# Side-chain variants of an antibody Fv against a halobacterial winged helix-turn-helix protein

The binder covers a surface made of strands, the loop between them, and nearby parts of the helices. This surface belongs to a winged helix-turn-helix domain-containing protein from Halobacteria, and it mixes aromatic and aliphatic side chains with polar and charged ones.

Target sequence: MCTGAHRSPTADQPPSIDGSPPSVKLVYKTLEYEGPLTQKQLVEQTNLARPTVSNALSELERDGLVSERFYVQDARQRLYVLETDG

Starting Fv: VH: EVQLVESGGGLVKPGGSLRLSCAASGFTFSDHFMHWVRQTPEKRLEWVATINSAGDRKYFPDSVKGRFTISRDNAKNSLYLQMNSLRAEDTAVYYCARFITDDDGSRTINKNVWGQGTTVTVSS VL: DIVMTQTPLSLSVTPGQPASISCKSSQRLLNDKGNYTLNWYLQKPGQSPQLLIYYASNRASGVPDRFSGSGSGTDFTLKISRVEAEDVGVYYCMQTLMVPLTFGGGTKVEIK

Modelled complex:
């Protein structure tokens, strides 16, 4: 029930990044276009600092917009994927 | 010649347990991730478990997590699946398998990388 | 989870004619080394599955060249240029990019 009272802005889709920092929007859009990606690939593709990517991923994960999955061939690395249905 | 041979299947009542074994030969078993896959009576293939080469990382789908355990003995070239709290939907043919990885991508790849299967029937 | 959708569910093919099977994934299957981790298996009647194509387009050893795989991103195709009697069975695609590993629902190929 997002009837005007909300923590994130209402927008077309996805609704919760419209008010987010530019780095969070960039990480989200990179995953939308190029995902699934590892954190290393996100750093490489966005040219953001690794801590900036990590923080963006944490915010997106907390908001339920991104989740991590195990990368089969190297379980120490995670793949980040957009959640289509939350 | 690469061979995987499963054993240990059978008829078991719901809530029961079974332990499956897979004997491997014809390759360096300790170099490879190993997997269990099951084929339901409807012919769907379902991944059941993965274990890395060293045996210290294990992966399961939610449908079996907490009920199934995978293990390996690299000295004996053997893979195991311990199945507890079995349910009717666990009825399937269980295969052990070796899947292609990036380390295999430029090598000649043998098409016979699954065992012959062992049948598990969970029924009252 | 990556959902793998195969079409058609079945094919009835005149011997010597081509066949084409589609596999679509809900996520891109490209790994960090540039490989599409999409594999094709054939399960002949009464047998276990056997690898035909690995990483979208590479034939396994001993697989006839009438089998070819193609595709990228989320859309993958297996083609048989001339179907033979020995090609009957159920074809499955599978992704090995991320846990849980997932299979397509299968495509049954028959000779008519």
């Amino acid at each position: 029930m997002c009837t005007g009272a909300h923590r994130s802005p209402t927008a077309d889709q996805p609704p919760s990044i419209d008010g987010s920092p530019p780095s969070v929007k960039l990480v989200y859009k990179t995953l939308e276009y190029e995902g699934p990606l590892t954190q290393k690939q996100l750093v490489e593709q966005t040219n953001l600092a690794r801590p900036t990517v990590s923080n963006a991923l944490s915010e997106l994960e907390r908001d339920g917009l991104v989740s991590e999955r195990f990368y089969v061939q190297d379980a120490r690395q995670r793949l980040y994927v957009l959640e289509t249905d939350g | 010649e690469v061979q995987l041979v499963e054993s240990g299947g059978g008829l078991v009542k719901p809530g029961g347990s079974l332990r499956l074994s897979c004997a491997a030969s014809g390759f360096t078993f300790s170099d490879h991730f190993m997997h269990w896959v099951r084929q339901t009576p409807e012919k769907r293939l379902e991944w059941v478990a993965t274990i890395n080469s060293a045996g210290d990382r294990k992966y399961f789908p939610d449908s079996v997590k907490g009920r199934f355990t995978i293990s390996r003995d690299n000295a004996k070239n053997s893979l195991y699946l311990q199945m507890n709290s079995l349910r009717a939907e666990d009825t399937a043919v269980y295969y052990c398998a070796r899947f292609i990885t990036d380390d295999d991508g430029s090598r000649t790849i043998n098409k016979n990388v699954w065992g012959q299967g062992t049948t598990v029937t969970v029924s009252s | 989870d990556i959902v793998m959708t195969q079409t058609p569910l079945s094919l009835s093919v005149t011997p010597g004619q081509p066949a084409s099977i589609s596999c679509k994934s809900s996520q891109r299957l490209l790994n960090d080394k540039g490989n599409y981790t999409l594999n094709w298996y054939l399960q002949k009647p009464g047998q276990s599955p056997q690898l035909l194509i690995y990483y979208a387009s590479n034939r396994a050893s001993g697989v006839p060249d009438r089998f070819s795989g193609s595709g990228s991103g989320t859309d993958f195709t297996l083609k048989i240029s001339r179907v033979e009697a020995e090609d009957v069975g159920v074809y499955y695609c599978m992704q090995t990019l991320m846990v849980p590993l997932t299979f397509g629902g299968g495509t049954k190929v028959e000779i008519k």

Every structure and effect here is computed, not measured, with effects taken from a predictive model's rating of the interface. Numbering runs sequentially along each chain. Binder residues are marked heavy or light, and unmarked residues are the target's.

In the starting design, CDR-L3 forms backbone hydrogen bonds with Phe70 and Val72, CDR-L1 reaches from Glu34 to Tyr71, and the heavy chain meets Phe70, Gln73 and Ala75. Each candidate is built on and compared with the reference, the best design so far. Its mutations are carried forward only if it becomes the new reference.

## The rim and the heavy-chain loops

Candidate 1 combines heavy Tyr59Phe, heavy Asp102Ser and light Arg28Ser. The original tyrosine rests on Phe70 and Ala75, the aspartate grazes Tyr71 and Gln73, and the arginine forms a salt bridge with Glu34 and hydrogen bonds to its backbone. Predicted binding is reduced. The complex cannot be modelled reliably, so loss of the salt bridge is only a possible cause.

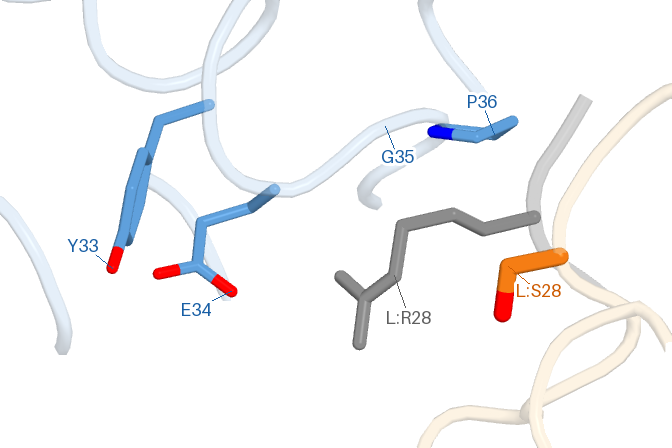
Light Arg28Ser near Glu34, Gly35 and Pro36, with the old side chain gray, the new one orange and target residues blue. These views use one predicted model apiece and draw its polar contacts as dashes; some don't hold up in repeat predictions, and the text doesn't count them.

Candidate 2 carries heavy Phe33Ile, Arg57Glu and Lys58Thr. The phenylalanine only brushes Val72, the arginine lies against Ala75, and the lysine has no lasting contact. The modelled interaction gets much stronger, and this becomes the reference. Heavy Ile33 packs against Phe70 and heavy Glu57 forms a salt bridge with Arg78, while heavy Thr58 has no steady partner. Better nonpolar fit and complementary charge may both contribute.

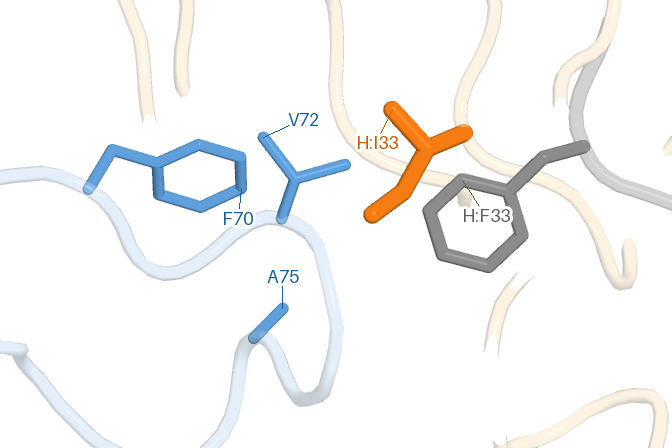
Heavy Phe33Ile with Phe70, Val72 and Ala75.

Candidate 3, heavy Ser106Gly, alters a CDR-H3 residue with no steady target contact. The mutation is predicted to be harmless but brings no gain, and it is not kept. Glycine finds no partner either, suggesting that the serine side chain matters little to the interface.

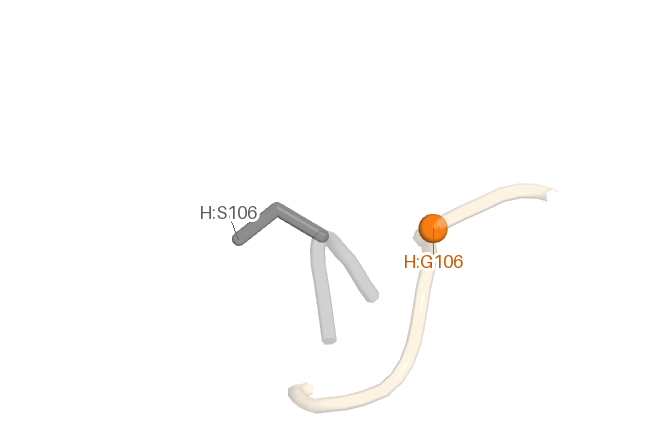
Heavy Ser106Gly, with no target residue near enough to draw.

Candidate 4 introduces heavy Ile33Leu, Asp103Gly and Arg107Ser. The isoleucine touches Phe70, the aspartate skims Gln73 and Asp74, and the arginine has no persistent partner. The set is predicted to boost binding and becomes the reference. Heavy Leu33 reaches both Phe70 and Val72, while the other new residues make no steady contact. Leucine's shape may suit this patch, and removing an acid near Asp74 may also help.

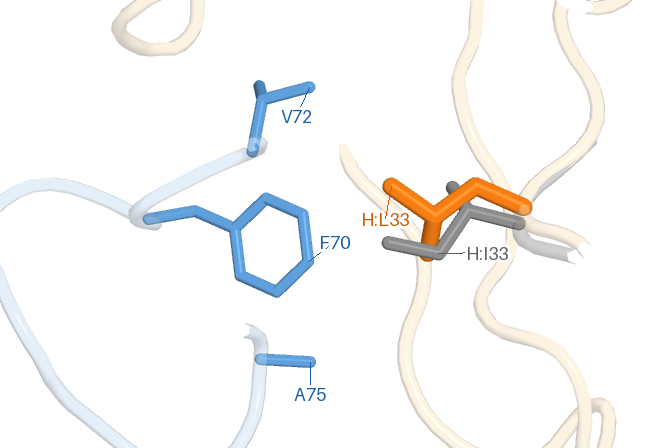
Heavy Ile33Leu beside Phe70, Val72 and Ala75.

## The target loop from Phe70 to Gln73

Candidate 5 has heavy Tyr59Trp, heavy Asp102His and light Asn31Met. The tyrosine contacts Phe70, the aspartate grazes Gln73, and the asparagine touches Tyr71 and hydrogen bonds to Gln73. Predicted binding is essentially unchanged, and the reference stays. Heavy Trp59 keeps Phe70, heavy His102 and light Met31 both meet Gln73, and a salt bridge from light Asp1 to Arg69 disappears. Gains and losses may cancel.

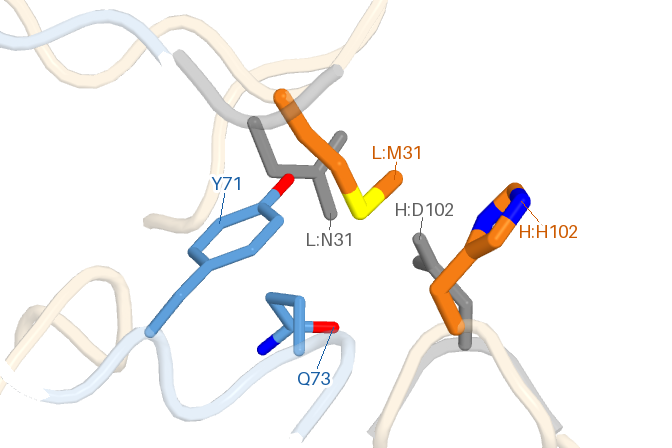
Light Asn31Met and heavy Asp102His with Tyr71 and Gln73.

Candidate 6 changes only the aspartate at the edge of Gln73, through heavy Asp102Ile. It is expected to be a stronger binder and becomes the reference. Heavy Ile102 lies against Gln73, their backbones share a hydrogen bond, and light Met98 gains contact with Val81. A branched, uncharged side chain plausibly helps CDR-H3 settle against the target loop.

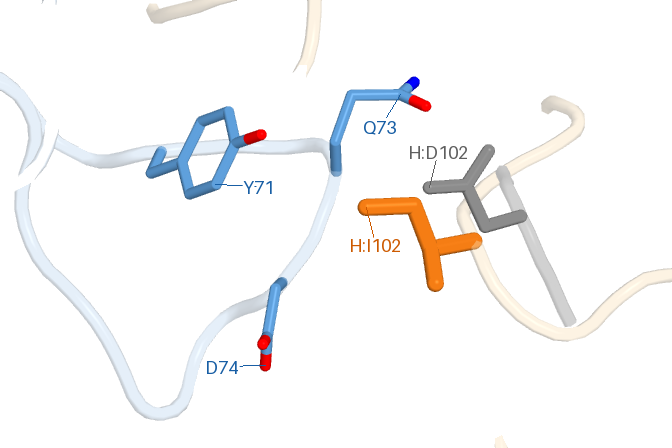
Heavy Asp102Ile with Tyr71, Gln73 and Asp74.

Candidate 7 combines heavy Glu57Arg, heavy Tyr59Val and light Tyr55Glu. The old residues respectively pair with Arg78, touch Phe70 and hydrogen bond to Gln73. The modelled interaction gets much weaker. Both new heavy residues contact Phe70, but the salt bridge is gone, and light Glu55, heavy Ile100 and heavy Ile102 lack the former bonds to Gln73. Charge reversal and a looser hold on Gln73 are both likely costs.

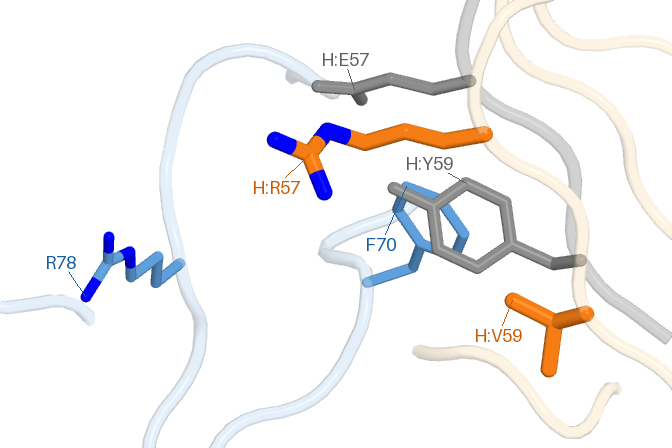
Heavy Glu57Arg and Tyr59Val with Phe70 and Arg78.

Candidate 8 contains heavy Leu33Phe, heavy Ile100Asp and light Leu101Met. Both leucines touch Val72, the heavy one also meets Phe70, and the isoleucine's backbone bonds to Gln73. Predicted binding is greatly reduced. Light Met101 keeps Val72, but heavy Phe33 and heavy Asp100 have no steady contact, and the Arg78 salt bridge is lost. A bulky ring, a new charge or both may unseat the heavy-chain loops.

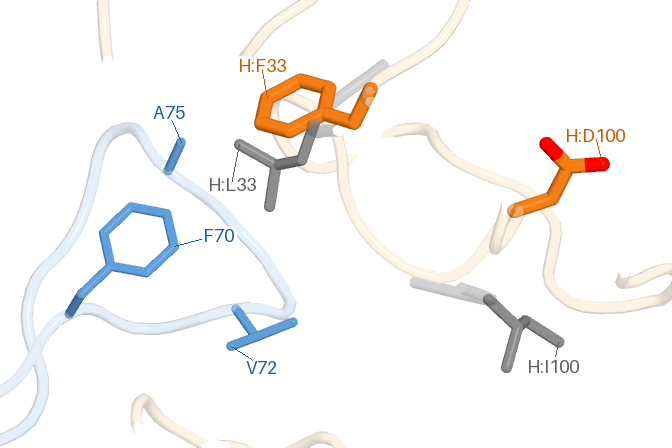
Heavy Leu33Phe and Ile100Asp with Phe70, Val72 and Ala75.

Candidate 9 is light Asp32Ile. The aspartate lies against Gln41 and Tyr71 and hydrogen bonds to Tyr71 and Gln77, close to the similarly charged Asp74. The mutation is predicted to be harmful. Isoleucine retains the Gln41 contact and the backbone bond to Tyr71, but its side chain cannot form hydrogen bonds. Those bonds apparently outweigh any repulsion from Asp74.

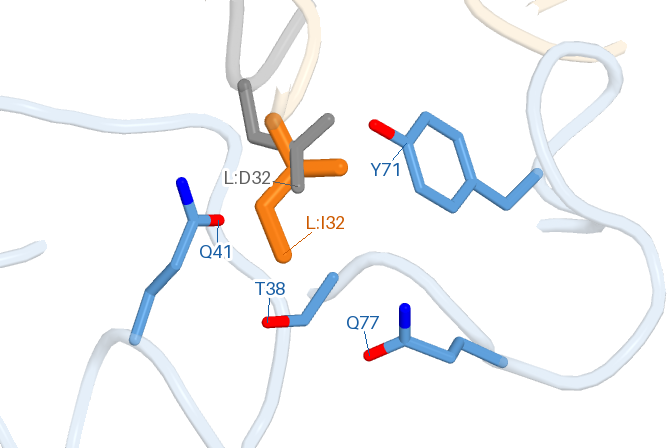
Light Asp32Ile among Thr38, Gln41, Tyr71 and Gln77.

Candidate 10, heavy Tyr59Lys, replaces a ring that rests on Phe70. Predicted binding is about the same, and tyrosine is retained. Lysine also lies against Phe70, probably through its hydrocarbon stem, so this contact does not seem to require an aromatic residue.

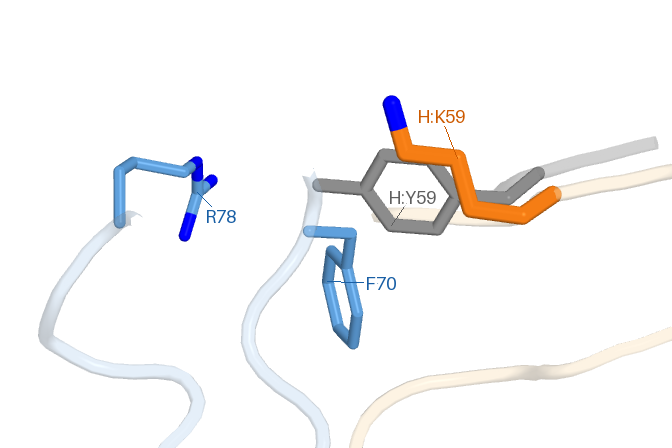
Heavy Tyr59Lys with Phe70 and Arg78.

## The strand surface and the Phe70 patch

Candidate 11 carries heavy Tyr59Arg, light Thr96Phe and light Met98Gly. The tyrosine touches Phe70, the threonine hydrogen bonds to Gln73, and the methionine spans Arg69, Leu79 and Val81. Together the mutations are predicted to diminish binding sharply. Light Phe96 and light Gly98 make only glancing contacts, while heavy Arg59 keeps Phe70 but brings positive charge near Arg78. Lost bonds, lost packing and repulsion could each contribute.

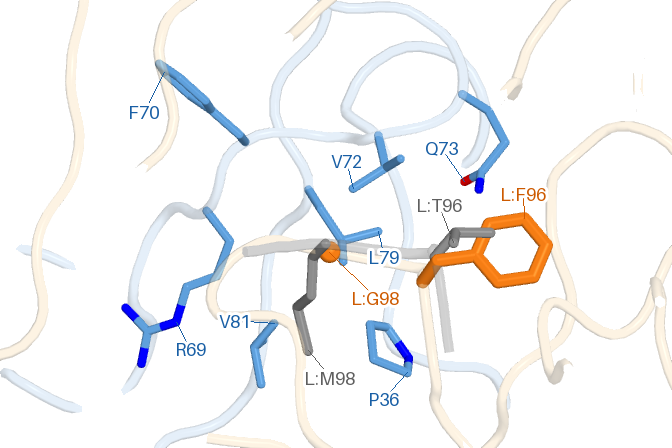
Light Met98Gly and Thr96Phe with Arg69, Gln73, Leu79 and Val81.

Candidate 12 introduces heavy Thr50Pro, light Asp32Phe and light Met98Trp. The threonine scarcely reaches Phe70, the aspartate bonds to Tyr71 and Gln77, and the methionine covers the strands. This is expected to be a far weaker binder. No dependable arrangement of the complex emerges, so contacts cannot explain the result. Proline may distort its strand, and the large rings may not fit.

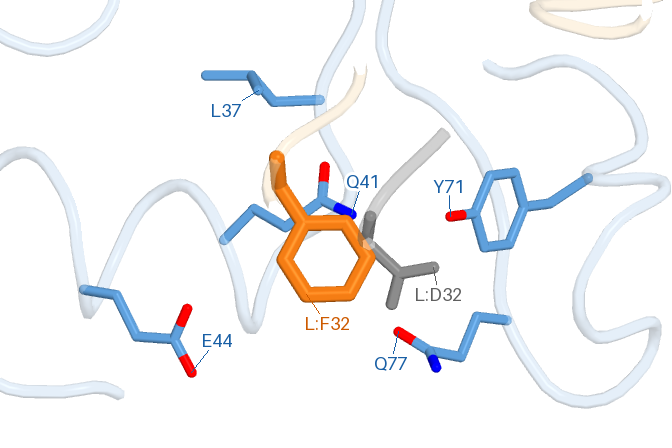
Light Asp32Phe near Gln41, Tyr71 and Gln77.

Candidate 13 has heavy Leu33Val, Thr50Phe and Glu57Ser. The leucine contacts Phe70 and Val72, the threonine grazes Phe70, and the glutamate pairs with Arg78. The combination is predicted to be very harmful. Heavy Phe50 meets Phe70, but the valine and serine have no steady partners, and several contacts with Gln73 vanish. The shorter side chains probably cannot span the gap, and the added ring may displace its neighbours.

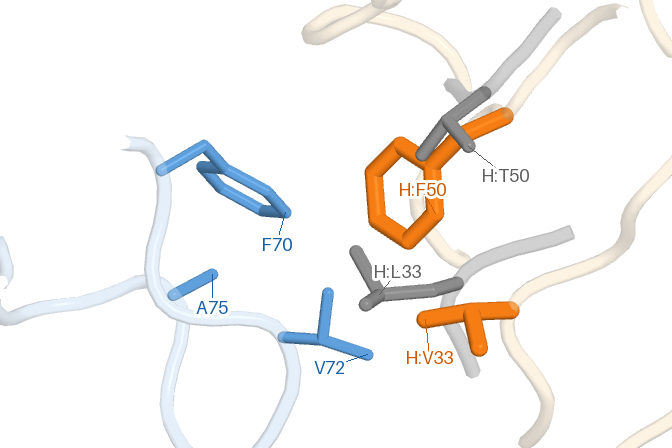
Heavy Leu33Val and Thr50Phe with Phe70, Val72 and Ala75.

Candidate 14 combines heavy Tyr59Phe, light Asp32Asn and light Leu97Lys. The tyrosine touches Phe70, the aspartate bonds to Tyr71 and Gln77, and the leucine nestles among Pro36, Tyr71 and Leu79. Predicted binding is strongly reduced. Most contacts survive, and light Lys97 even adds a bond to the Pro36 backbone, although light Asn32 no longer bonds to Gln77. Burying lysine's charge among largely nonpolar neighbours may carry a cost that the contacts do not show.

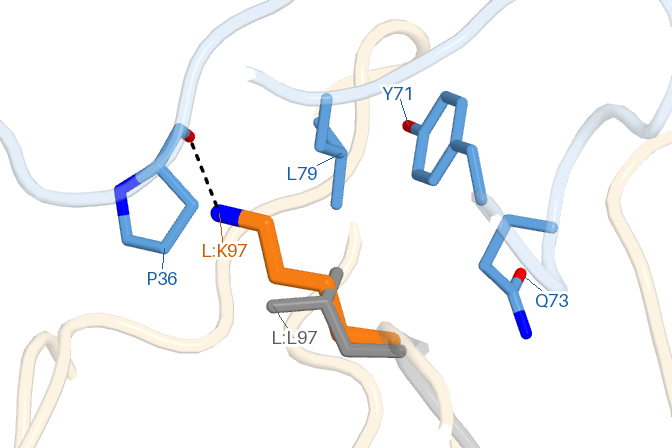
Light Leu97Lys among Pro36, Tyr71, Gln73 and Leu79.

Candidate 15 contains heavy Glu57Gln, light Gln27Ser and light Leu97Val. The glutamate pairs with Arg78, the original glutamine rests on Pro36, and the leucine contacts Pro36, Tyr71 and Leu79. The modelled interaction gets weaker. Heavy Gln57 forms no salt bridge, and light Ser27 only skims Gly35 and Pro36. Light Val97 keeps Tyr71 and the backbone bond to Val72 but misses Pro36 and Leu79. Lost charge and shorter reach probably share responsibility.

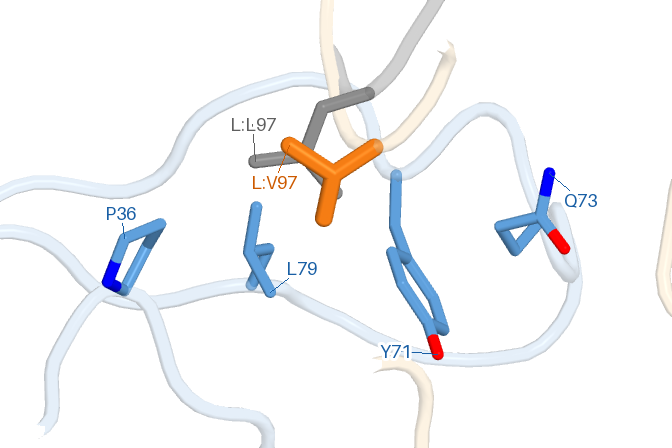
Light Leu97Val with Pro36, Tyr71, Gln73 and Leu79.

## Around Gln73 and across the light-chain face

Candidate 16, heavy Thr101Phe, replaces a small residue lying against Val72 and Gln73. It is predicted to diminish binding. Phenylalanine keeps both partners, but the flanking heavy Ile100 and heavy Ile102 lose their backbone hydrogen bonds to Gln73. The ring seems to push the CDR-H3 backbone out of position.

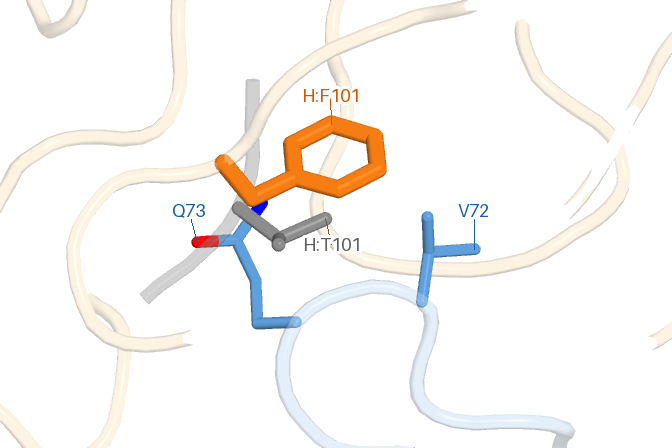
Heavy Thr101Phe beside Val72 and Gln73.

Candidate 17 is light Tyr55Asp, at a CDR-L2 tyrosine that both leans on Gln73 and hydrogen bonds to it. A weaker binder is expected. Aspartate makes no lasting contact, and heavy Ile100 also loses its bond to Gln73. The short acid presumably lacks the reach and packing surface of tyrosine.

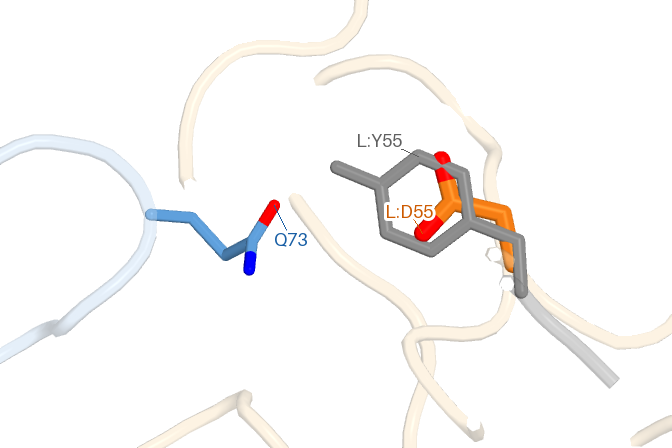
Light Tyr55Asp with Gln73.

Candidate 18 carries heavy Thr50Val, light Asp32Gly and light Met98Asp. The threonine brushes Phe70, the original aspartate bonds to Tyr71 and Gln77, and the methionine covers Arg69, Leu79 and Val81. The modelled interaction gets far weaker. Heavy Val50 contacts Phe70, and light Asp98 forms a salt bridge with Arg69 but gives up Val81. Light Gly32 keeps only its backbone bond to Tyr71, and light Asn31 disengages from Tyr71 and Gln73. The new charge pair apparently cannot offset these losses.

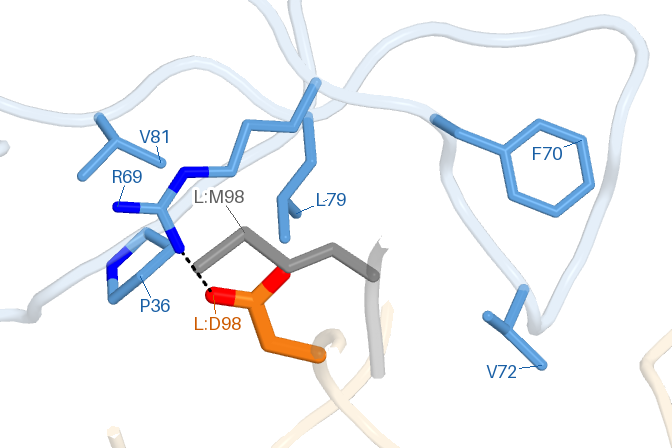
Light Met98Asp near Arg69, Leu79 and Val81.

## The whole interface

The best design is candidate 6, which has a confidently modelled interface and is expected to be a much stronger binder than the start. It carries heavy Phe33Leu, Arg57Glu, Lys58Thr, Asp102Ile, Asp103Gly and Arg107Ser.

Final Fv: VH: EVQLVESGGGLVKPGGSLRLSCAASGFTFSDHLMHWVRQTPEKRLEWVATINSAGDETYFPDSVKGRFTISRDNAKNSLYLQMNSLRAEDTAVYYCARFITIGDGSSTINKNVWGQGTTVTVSS VL: DIVMTQTPLSLSVTPGQPASISCKSSQRLLNDKGNYTLNWYLQKPGQSPQLLIYYASNRASGVPDRFSGSGSGTDFTLKISRVEAEDVGVYYCMQTLMVPLTFGGGTKVEIK

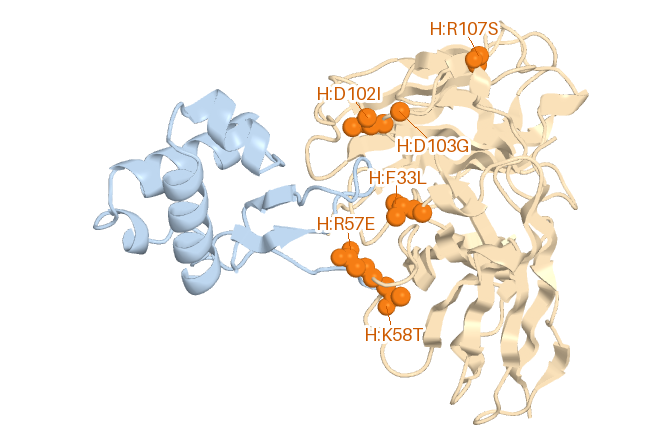
The final complex, with the target pale blue, the binder pale orange and side chains that differ from the start as orange spheres.

The predictions favor a binder that pairs with the backbone of the Phe70 to Gln73 loop and surrounds Gln73. Single mutations support isoleucine at heavy 102, a compact threonine at heavy 101, tyrosine at light 55, and an aspartate at light 32 that bonds to Tyr71 and Gln77.

Combined mutations point, less directly, to leucine at heavy 33 against Phe70 and Val72, glutamate at heavy 57 opposite Arg78, and leucine at light 97 and methionine at light 98 over the nonpolar surface around Leu79. Arginine at light 28 may help by pairing with Glu34. Heavy 59 tolerates lysine, and heavy 106 tolerates glycine.

The predictions disfavor positive charge facing Arg78 from heavy 57, charged residues on the Leu79 patch, side chains too short to reach their partners, and large rings that cost neighbouring residues their backbone hydrogen bonds.